# Tuning a minibinder against a Holdemania UbiC transcription regulator-associated domain

The target is a UbiC transcription regulator-associated domain protein from Holdemania.

Target sequence: MNEEVFVTRQLDQFESITQALEARGFHYTYPILNQSVIEANKLISEQLQIPIATRIFSYRKLRIVEEKPRSIEQVYIEYEKVRGIEALPLENRSLYRVLREQFGYDIRRNEEEIRIVHASEEEARLLHVAEDAEILMSTGLTYLDSVKPFEYFQIVAIPSFFKFRSVTTV

Starting minibinder: MSIKERVEEFKKKVKSYKELRKFLKEIFDEVYEETGDADKAYEVMKDVYLELGGRLWLPRGLYEKFKREKEAKQ

Here is the predicted structure of the unmutated complex.
């Protein structure tokens, strides 16, 4: 059994975290921490380029990989684009696979910013890290075939879980 | 010192979560004392937290806790 559990995230191409886990043969479960339809606040409205108070599908999960918690992922998508998703079984499933299979959506582009933040009390409890531990935070947008954003996401992860790789040709 | 100026000064310091939470409670309490409006205090605190690069899921839990603490002391 490989003791080091991580995924390599290729910054110059899109691959879902779940696809990366499956390529490594890792076992994963994804308990849902929260799922609801909310109204877009100012930040969500600006990120998704939609009016304030537009209905938003809000979905947050814990990624447990090889029986240890590794990351928390929050997703925001305009609800009208995913109407009916609330009736689908999402626990322990790849959201992107559900989006492709149930709605015909394929992600074409990803924009992502990564930084270090300090774990809150709740994040420390969920991720099994010390209070105030440094953890990675990734935020960004995904796109279908349009210049308009499809999804706004925020992820926090224990630092050992992600390895980032990019190849630049000049 | 304005809230905007205090946020800029806070950005310059070591930013443990405990220090951030304390700062957010100070903002919440001040707005609540000035307005008597917990929802307004929450909105100001949330805007400050988001400006500091916070995660959207955290401010709601803090609001419920801070609001309960104010109501229990009346």
């Amino acid at each position: 059994m490989n003791e080091e559990v991580f995924v390599t995230r290729q910054l110059d191409q899109f691959e879902s975290i779940t696809q990366a886990l499956e390529a490594r043969g890792f076992h994963y479960t994804y308990p849902i921490l929260n799922q609801s339809v909310i109204e877009a606040n100012k930040l969500i409205s600006e990120q998704l380029q939609i009016p304030i108070a537009t209905r938003i599908f809000s979905y947050r999960k814990l990624r447990i990989v090889e029986e240890k918690p590794r990351s928390i992922e929050q997703v925001y998508i305009e609800y009208e684009k995913v109407r009916g998703i609330e009736a689908l079984p999402l626990e322990n499933r790849s959201l992107y696979r559900v989006l492709r299979e149930q709605f015909g959506y394929d992600i074409r582009r990803n924009e992502e910013e990564i930084r270090i933040v300090h774990a809150s009390e709740e994040e420390a409890r969920l991720l099994h890290v010390a209070e105030d531990a440094e953890i990675l935070m990734s935020t960004g947008l995904t796109y279908l075939d349009s210049v308009k954003p499809f999804e706004y996401f925020q992820i926090v992860a224990i630092p050992s879980f992600f390895k980032f790789r990019s190849v630049t040709t000049v | 010192m304005s809230i905007k100026e205090r946020v800029e000064e806070f950005k310059k310091k070591v930013k443990s979560y405990k220090e951030l939470r304390k700062f957010l409670k100070e903002i919440f309490d001040e707005v609540y004392e000035e307005t008597g409006d917990a929802d307004k205090a929450y909105e100001v605190m949330k805007d400050v937290y988001l400006e500091l690069g916070g995660r959207l899921w955290l401010p709601r839990g803090l609001y419920e806790k801070f609001k309960r603490e104010k109501e229990a002391k009346q």

All structures and outcomes here are computed predictions, untested by experiment.

## Step 1: L50F

What does L50F do to the strength of the complex? It is predicted to weaken it. The binder's Leu50, in helix 3, rests against the target's Leu43. Phenylalanine is also hydrophobic, but the variant has no reliable placement, so its larger ring may fit poorly in this setting. The starting design stays.

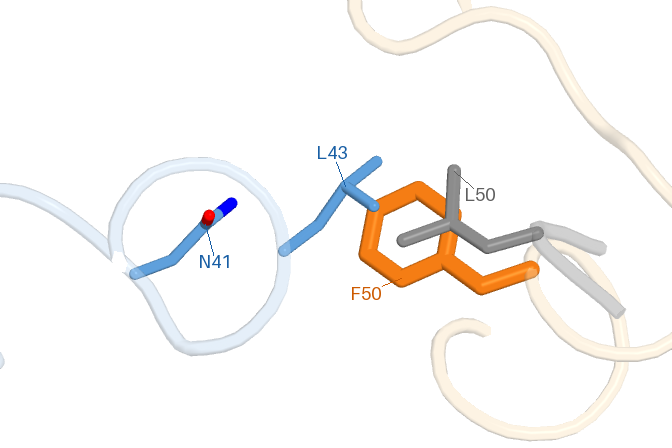
L50F near target Asn41 and Leu43, with the old side chain gray, the new one orange and target residues blue. The close-ups each come from a single predicted structure, whose polar contacts are dashed; the text counts only contacts that most of the models share.

## Step 2: K15H+G53K

Where does K15H+G53K stand relative to the best design so far? Behind it in predicted binding, so it is dropped. The binder's loop residues Lys15 and Gly53 make backbone hydrogen bonds to target His118 and Arg115, respectively. The variant's position is uncertain. Glycine may permit a turn that lysine resists, though either mutation could be responsible.

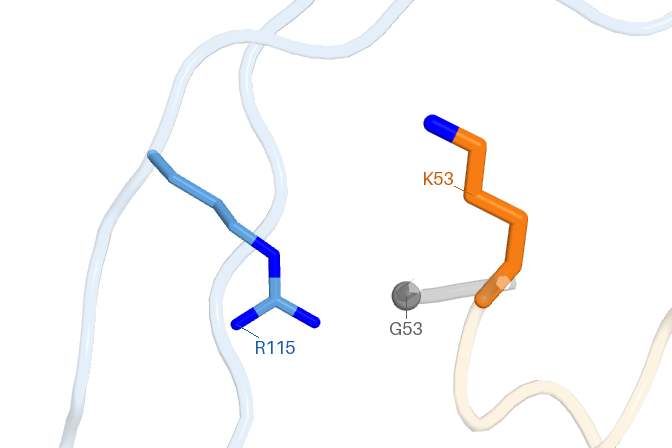
G53K beside target Arg115.

## Step 3: L50Q+G53Y+R55L+L58K

Does L50Q+G53Y+R55L+L58K reduce binding? Yes, predicted binding falls, and the starting design remains. The binder's loop residue Arg55 forms a salt bridge with target Glu123 and a hydrogen bond to the target's His118 backbone. Leucine's side chain can do neither. That is a plausible cost, but four mutations and no dependable pose leave the cause open.

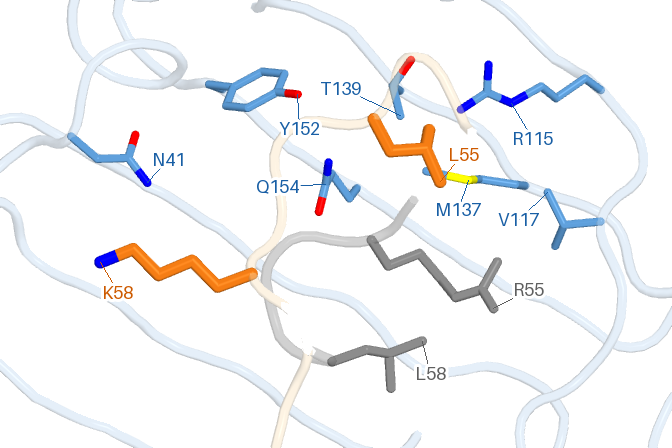
R55L and L58K overlaid on the earlier pose, near target Arg115, Val117, Met137 and Gln154.

## Step 4: K15E+G53D+R55N+L58G

What's the binding verdict on K15E+G53D+R55N+L58G? Unfavorable: modelled binding is weaker, and the set is discarded. The binder gives up Arg55 again, along with Leu58 in helix 4, which lies against target Ser120 and Glu123. No clear pose emerges. A shift toward negative charge may suit this partly acidic surface poorly.

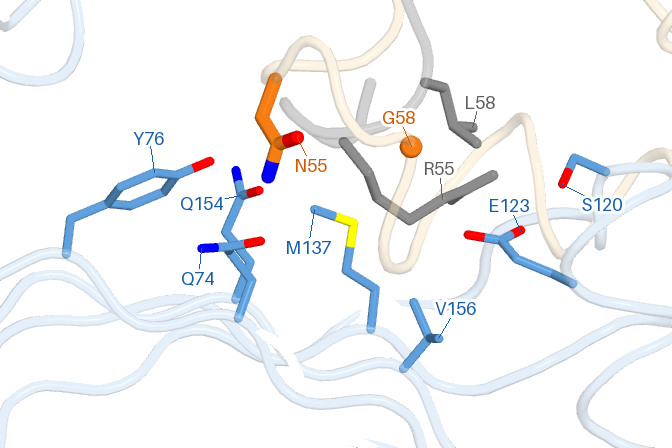
R55N and L58G overlaid on the earlier pose, near target Ser120, Glu123, Met137 and Val156.

## Step 5: S16T+Y17F

What does S16T+Y17F do to the complex? It strengthens it in the prediction, and both mutations are kept. The binder's loop residue Ser16 only grazes target His118 and Asp132, whereas Thr16, with an extra methyl group, packs against Asp132. In helix 2, Phe17 preserves tyrosine's contacts with target Ala119 and Ser120 and its backbone hydrogen bond to Asp132. Threonine's closer fit may explain the gain, but neither mutation is isolated here.

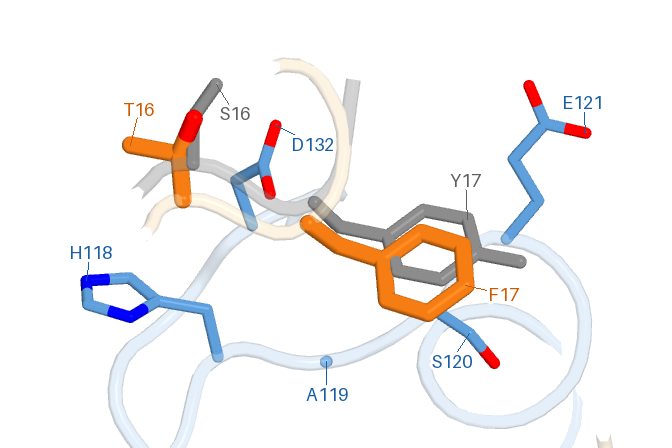
S16T and Y17F beside target His118, Ala119, Ser120 and Asp132.

## Step 6: K15V+F17L+L58R+K65M

Where does K15V+F17L+L58R+K65M stand against the best design so far? Far behind in predicted binding, so it is set aside. Methionine cannot keep the salt bridge from the binder's Lys65, in helix 4, to target Glu121. The binder also loses the Phe17 ring and gains a charge at position 58. With no trustworthy pose, these possible costs cannot be separated.

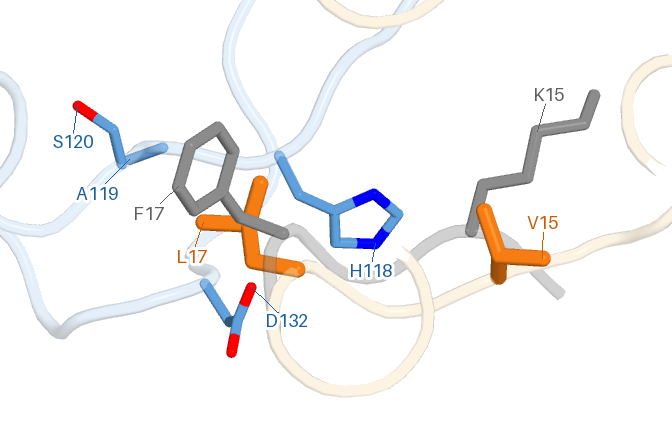
K15V and F17L overlaid on the earlier pose, near target His118, Ala119, Ser120 and Asp132.

## Step 7: R55T+W57K+L58N+K65G

Does R55T+W57K+L58N+K65G reduce binding? Yes, sharply in the prediction, and none of it is kept. The binder's loop residue Trp57 lies against target Arg60, Gln74, Gln154 and Val156 and hydrogen-bonds to Glu123. Lysine lacks that broad ring, and the salt bridges from binder Arg55 and Lys65 go too. Together, these losses probably explain why the variant finds no convincing placement.

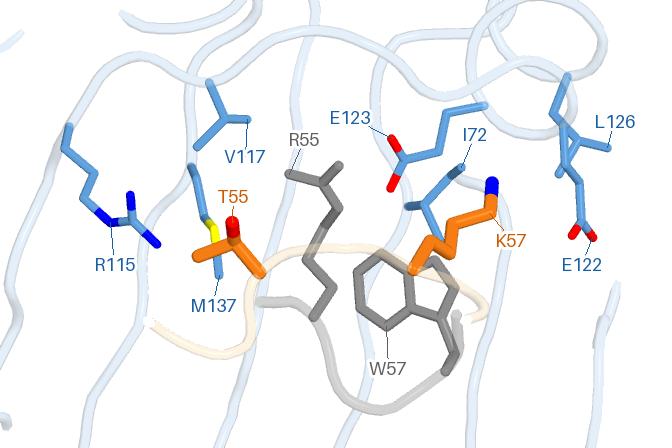
R55T and W57K overlaid on the earlier pose, near target Ile72, Val117, Glu123 and Met137.

## Step 8: T16S+F17N

What's the verdict on T16S+F17N? Unfavorable: computed binding is much weaker, the pose is uncertain, and the pair is dropped. The starting binder already has Ser16, so suspicion falls on Asn17. A small polar amide is probably a poor substitute for a ring covering target Ala119 and Ser120.

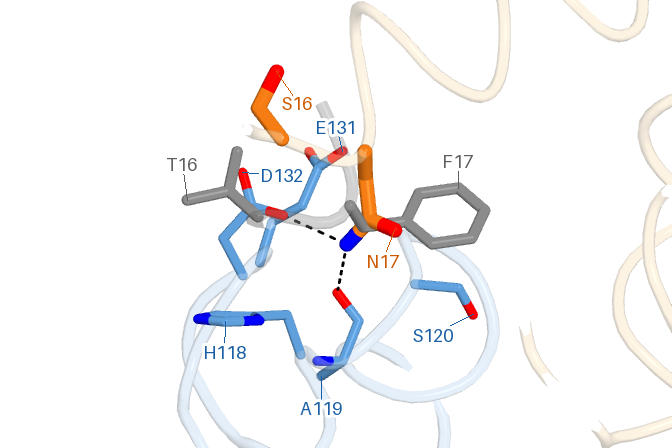
T16S and F17N near target His118, Ala119, Ser120 and Asp132.

## Step 9: L58I

What does L58I do to the strength of the complex? It raises the predicted strength and is carried forward. Binder Leu58 rests on target Ser120, while Ile58 only brushes Ser120 and Glu123. Nearby, binder Gly54 gains a backbone hydrogen bond to target Gln154, and binder Arg55 loses packing against target Glu123 and Val156. Isoleucine branches closer to the backbone and may reposition the loop, but the contacts do not clearly explain the gain.

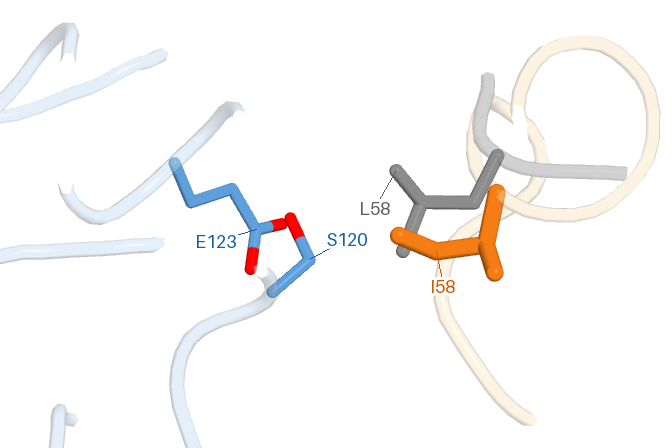
L58I beside target Ser120 and Glu123.

## Step 10: F17Y+L56T

Where does F17Y+L56T stand relative to the best design so far? Level in predicted binding, so it is not adopted. The binder's Tyr17 keeps phenylalanine's contacts. In the binder's loop, Thr56 gives up leucine's packing against target Leu43 and Ile44, but its hydroxyl hydrogen-bonds to target Tyr76 and Gln154. Binder Arg55 regains target Val156, while binder Gly54 loses its bond. These exchanges may roughly cancel.

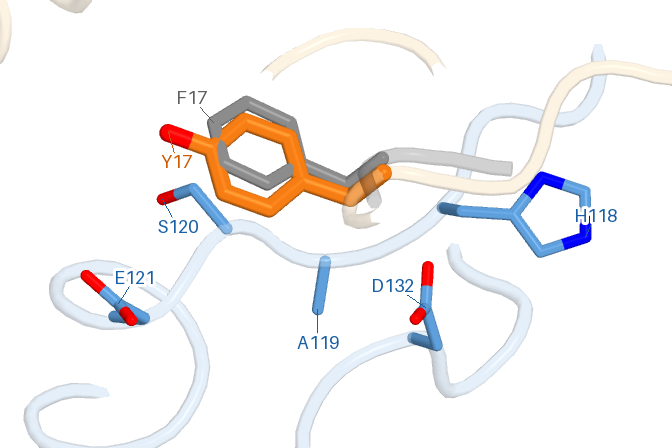
F17Y near target His118, Ala119, Ser120 and Asp132.

## Step 11: L50F+L56T

Does L50F+L56T reduce binding? No, predicted binding increases, and both mutations are kept. The binder's loop makes the same exchanges as in step 10. Meanwhile, Phe50 settles against target Leu43, where Leu50 had been only skimming target Asn41.

L50F hurts in step 1, and L56T brings no gain alongside F17Y. Perhaps the smaller threonine leaves room for the ring to take over Leu43, although the binder has also changed elsewhere since step 1. A mutation's value can depend on its neighbors.

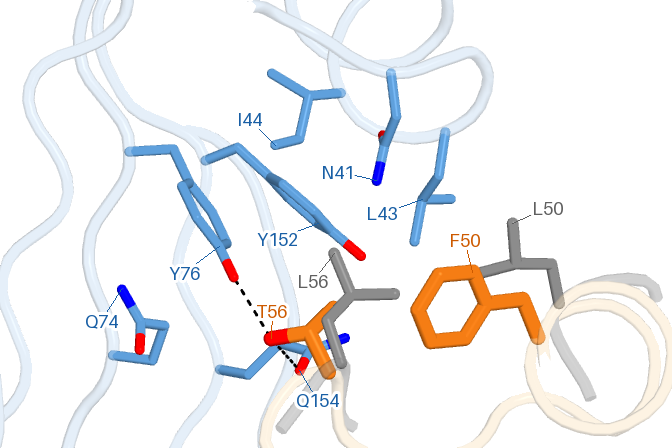
L50F and L56T among target Asn41, Leu43, Ile44, Tyr76 and Gln154.

## Step 12: F17Y+R21K

What's the binding verdict on F17Y+R21K? Indifferent: no real change is predicted, and the pair is left out. Tyr17 again matches the contacts of Phe17. In the binder's helix 2, Arg21 has no lasting contact at this stage, whereas Lys21 forms a salt bridge with target Glu121. Such a bridge may add little when water competes for both charges.

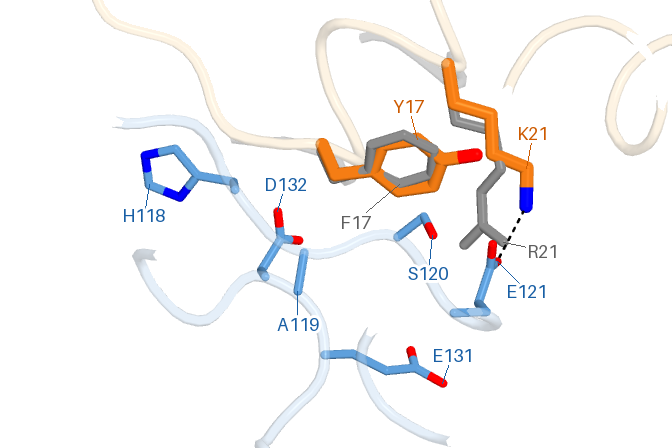
F17Y and R21K near target His118, Ser120, Glu121 and Asp132.

## Step 13: L20Q+R21K+K46R+K70R

What does L20Q+R21K+K46R+K70R do to the complex? It is predicted to strengthen it, and all four are kept. The binder's Lys21 pairs with target Glu121, and its Arg46, in helix 3, newly grazes target Asn41. Binder positions 20 and 70, in helices 2 and 4, make no persistent contact before or after. Binder Thr16 regains packing against target Asp132, while binder Thr56 loses its side-chain bond to target Gln154. The same salt bridge brings no gain in step 12, so the cause remains unclear.

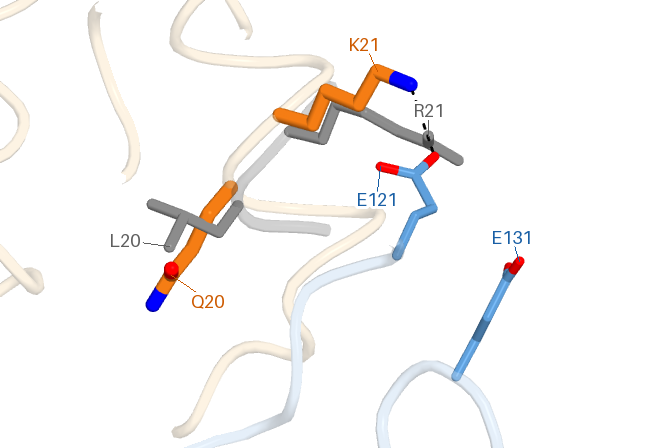
L20Q and R21K near target Glu121 and Glu131.

## Step 14: F17Y

Where does F17Y alone stand against the best design so far? Level in modelled binding, so the binder keeps Phe17. Either ring covers target His118, Ala119 and Ser120, and the backbone bond to Asp132 persists. Binder Ile58 loses its packing against target Glu123 without evident cost. The hydroxyl appears dispensable, which points toward Thr16 as the likelier contributor in step 5.

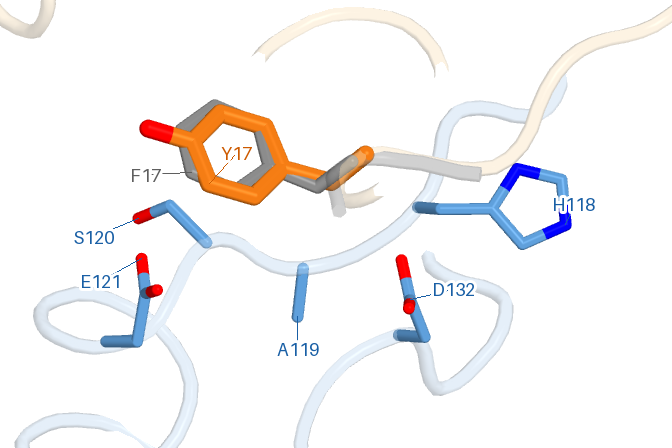
F17Y beside target His118, Ala119, Ser120 and Asp132.

## Step 15: F17Y+T56M

Does F17Y+T56M reduce binding? Yes, according to the prediction, so the pair is dropped. The binder's Met56 reaches target Leu43 and Ile44, as leucine once did, but loses threonine's hydrogen bond to target Tyr76. Since F17Y alone is neutral and its contacts hold, T56M is the likely cause. Methionine may suffer from the missing hydroxyl or from crowding binder Phe50.

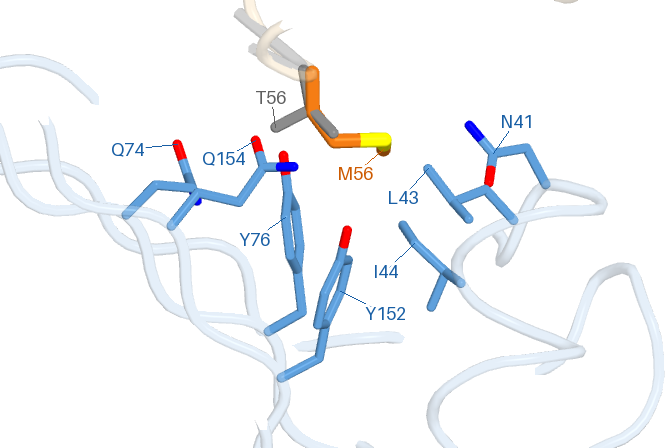
T56M among target Leu43, Ile44, Tyr76 and Gln154.

## Step 16: E8K+F17Y

What's the verdict on E8K+F17Y? Indifferent: predicted binding holds, and neither mutation is adopted. Binder position 8, in helix 1, makes no regular contact with either charge, and Tyr17 keeps the ring's usual partners. The charge reversal probably matters little because it lies outside the interface.

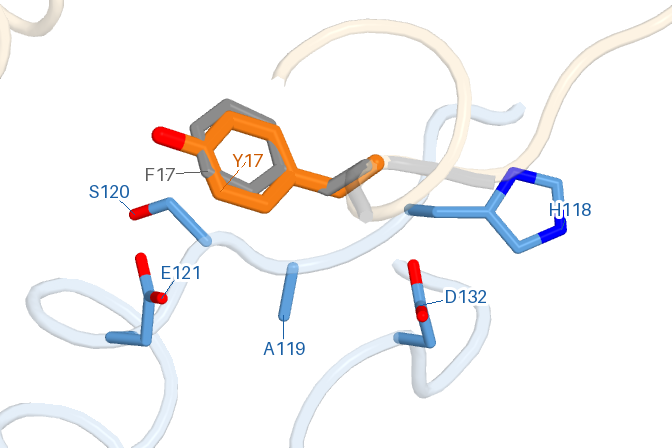
F17Y with target His118, Ala119, Ser120 and Asp132.

## The resulting design

The best design overall comes from step 13 and carries S16T+Y17F+L20Q+R21K+K46R+L50F+L56T+L58I+K70R. Its interface is modelled with confidence, and its predicted binding is far better than the starting design's.

Final sequence: MSIKERVEEFKKKVKTFKEQKKFLKEIFDEVYEETGDADKAYEVMRDVYFELGGRTWIPRGLYEKFKREREAKQ

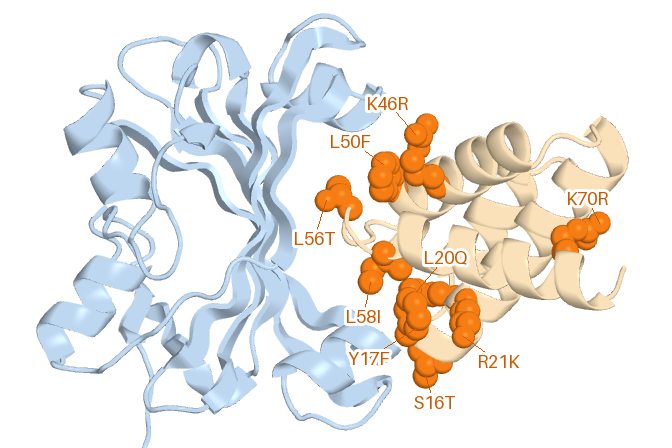
The whole final complex, with the target pale blue, the binder pale orange and side chains that differ from the start as orange spheres.

## What this target wants from a binder

The predictions favor an interface built around the binder's loop from Gly53 to Trp57. Gly53 offers a backbone bond to target Arg115. Arg55 supplies a long, positive side chain that packs against target Val117, Met137 and Val156 and pairs with Glu123, while Trp57 spreads its ring across target Arg60, Ile72, Gln74 and Gln154. Small, polar Thr56 bonds to target Tyr76 and is favored together with Phe50, which covers target Leu43. Isoleucine is preferred to leucine at binder position 58.

At a second patch, the predictions favor an aromatic ring at binder position 17, either phenylalanine or tyrosine, over target His118 to Ser120. Around it, binder Lys15 makes a backbone bond to target His118, binder Thr16 and Lys18 meet target Asp132, and binder Lys21 pairs with target Glu121.

The predictions discourage methionine at binder position 56 alongside Phe50. They also disfavor variants that remove the ring at position 17 or replace the binder's Lys15, Gly53, Arg55, Trp57 or Lys65, although those changes appear only in combinations, so their individual costs are unknown.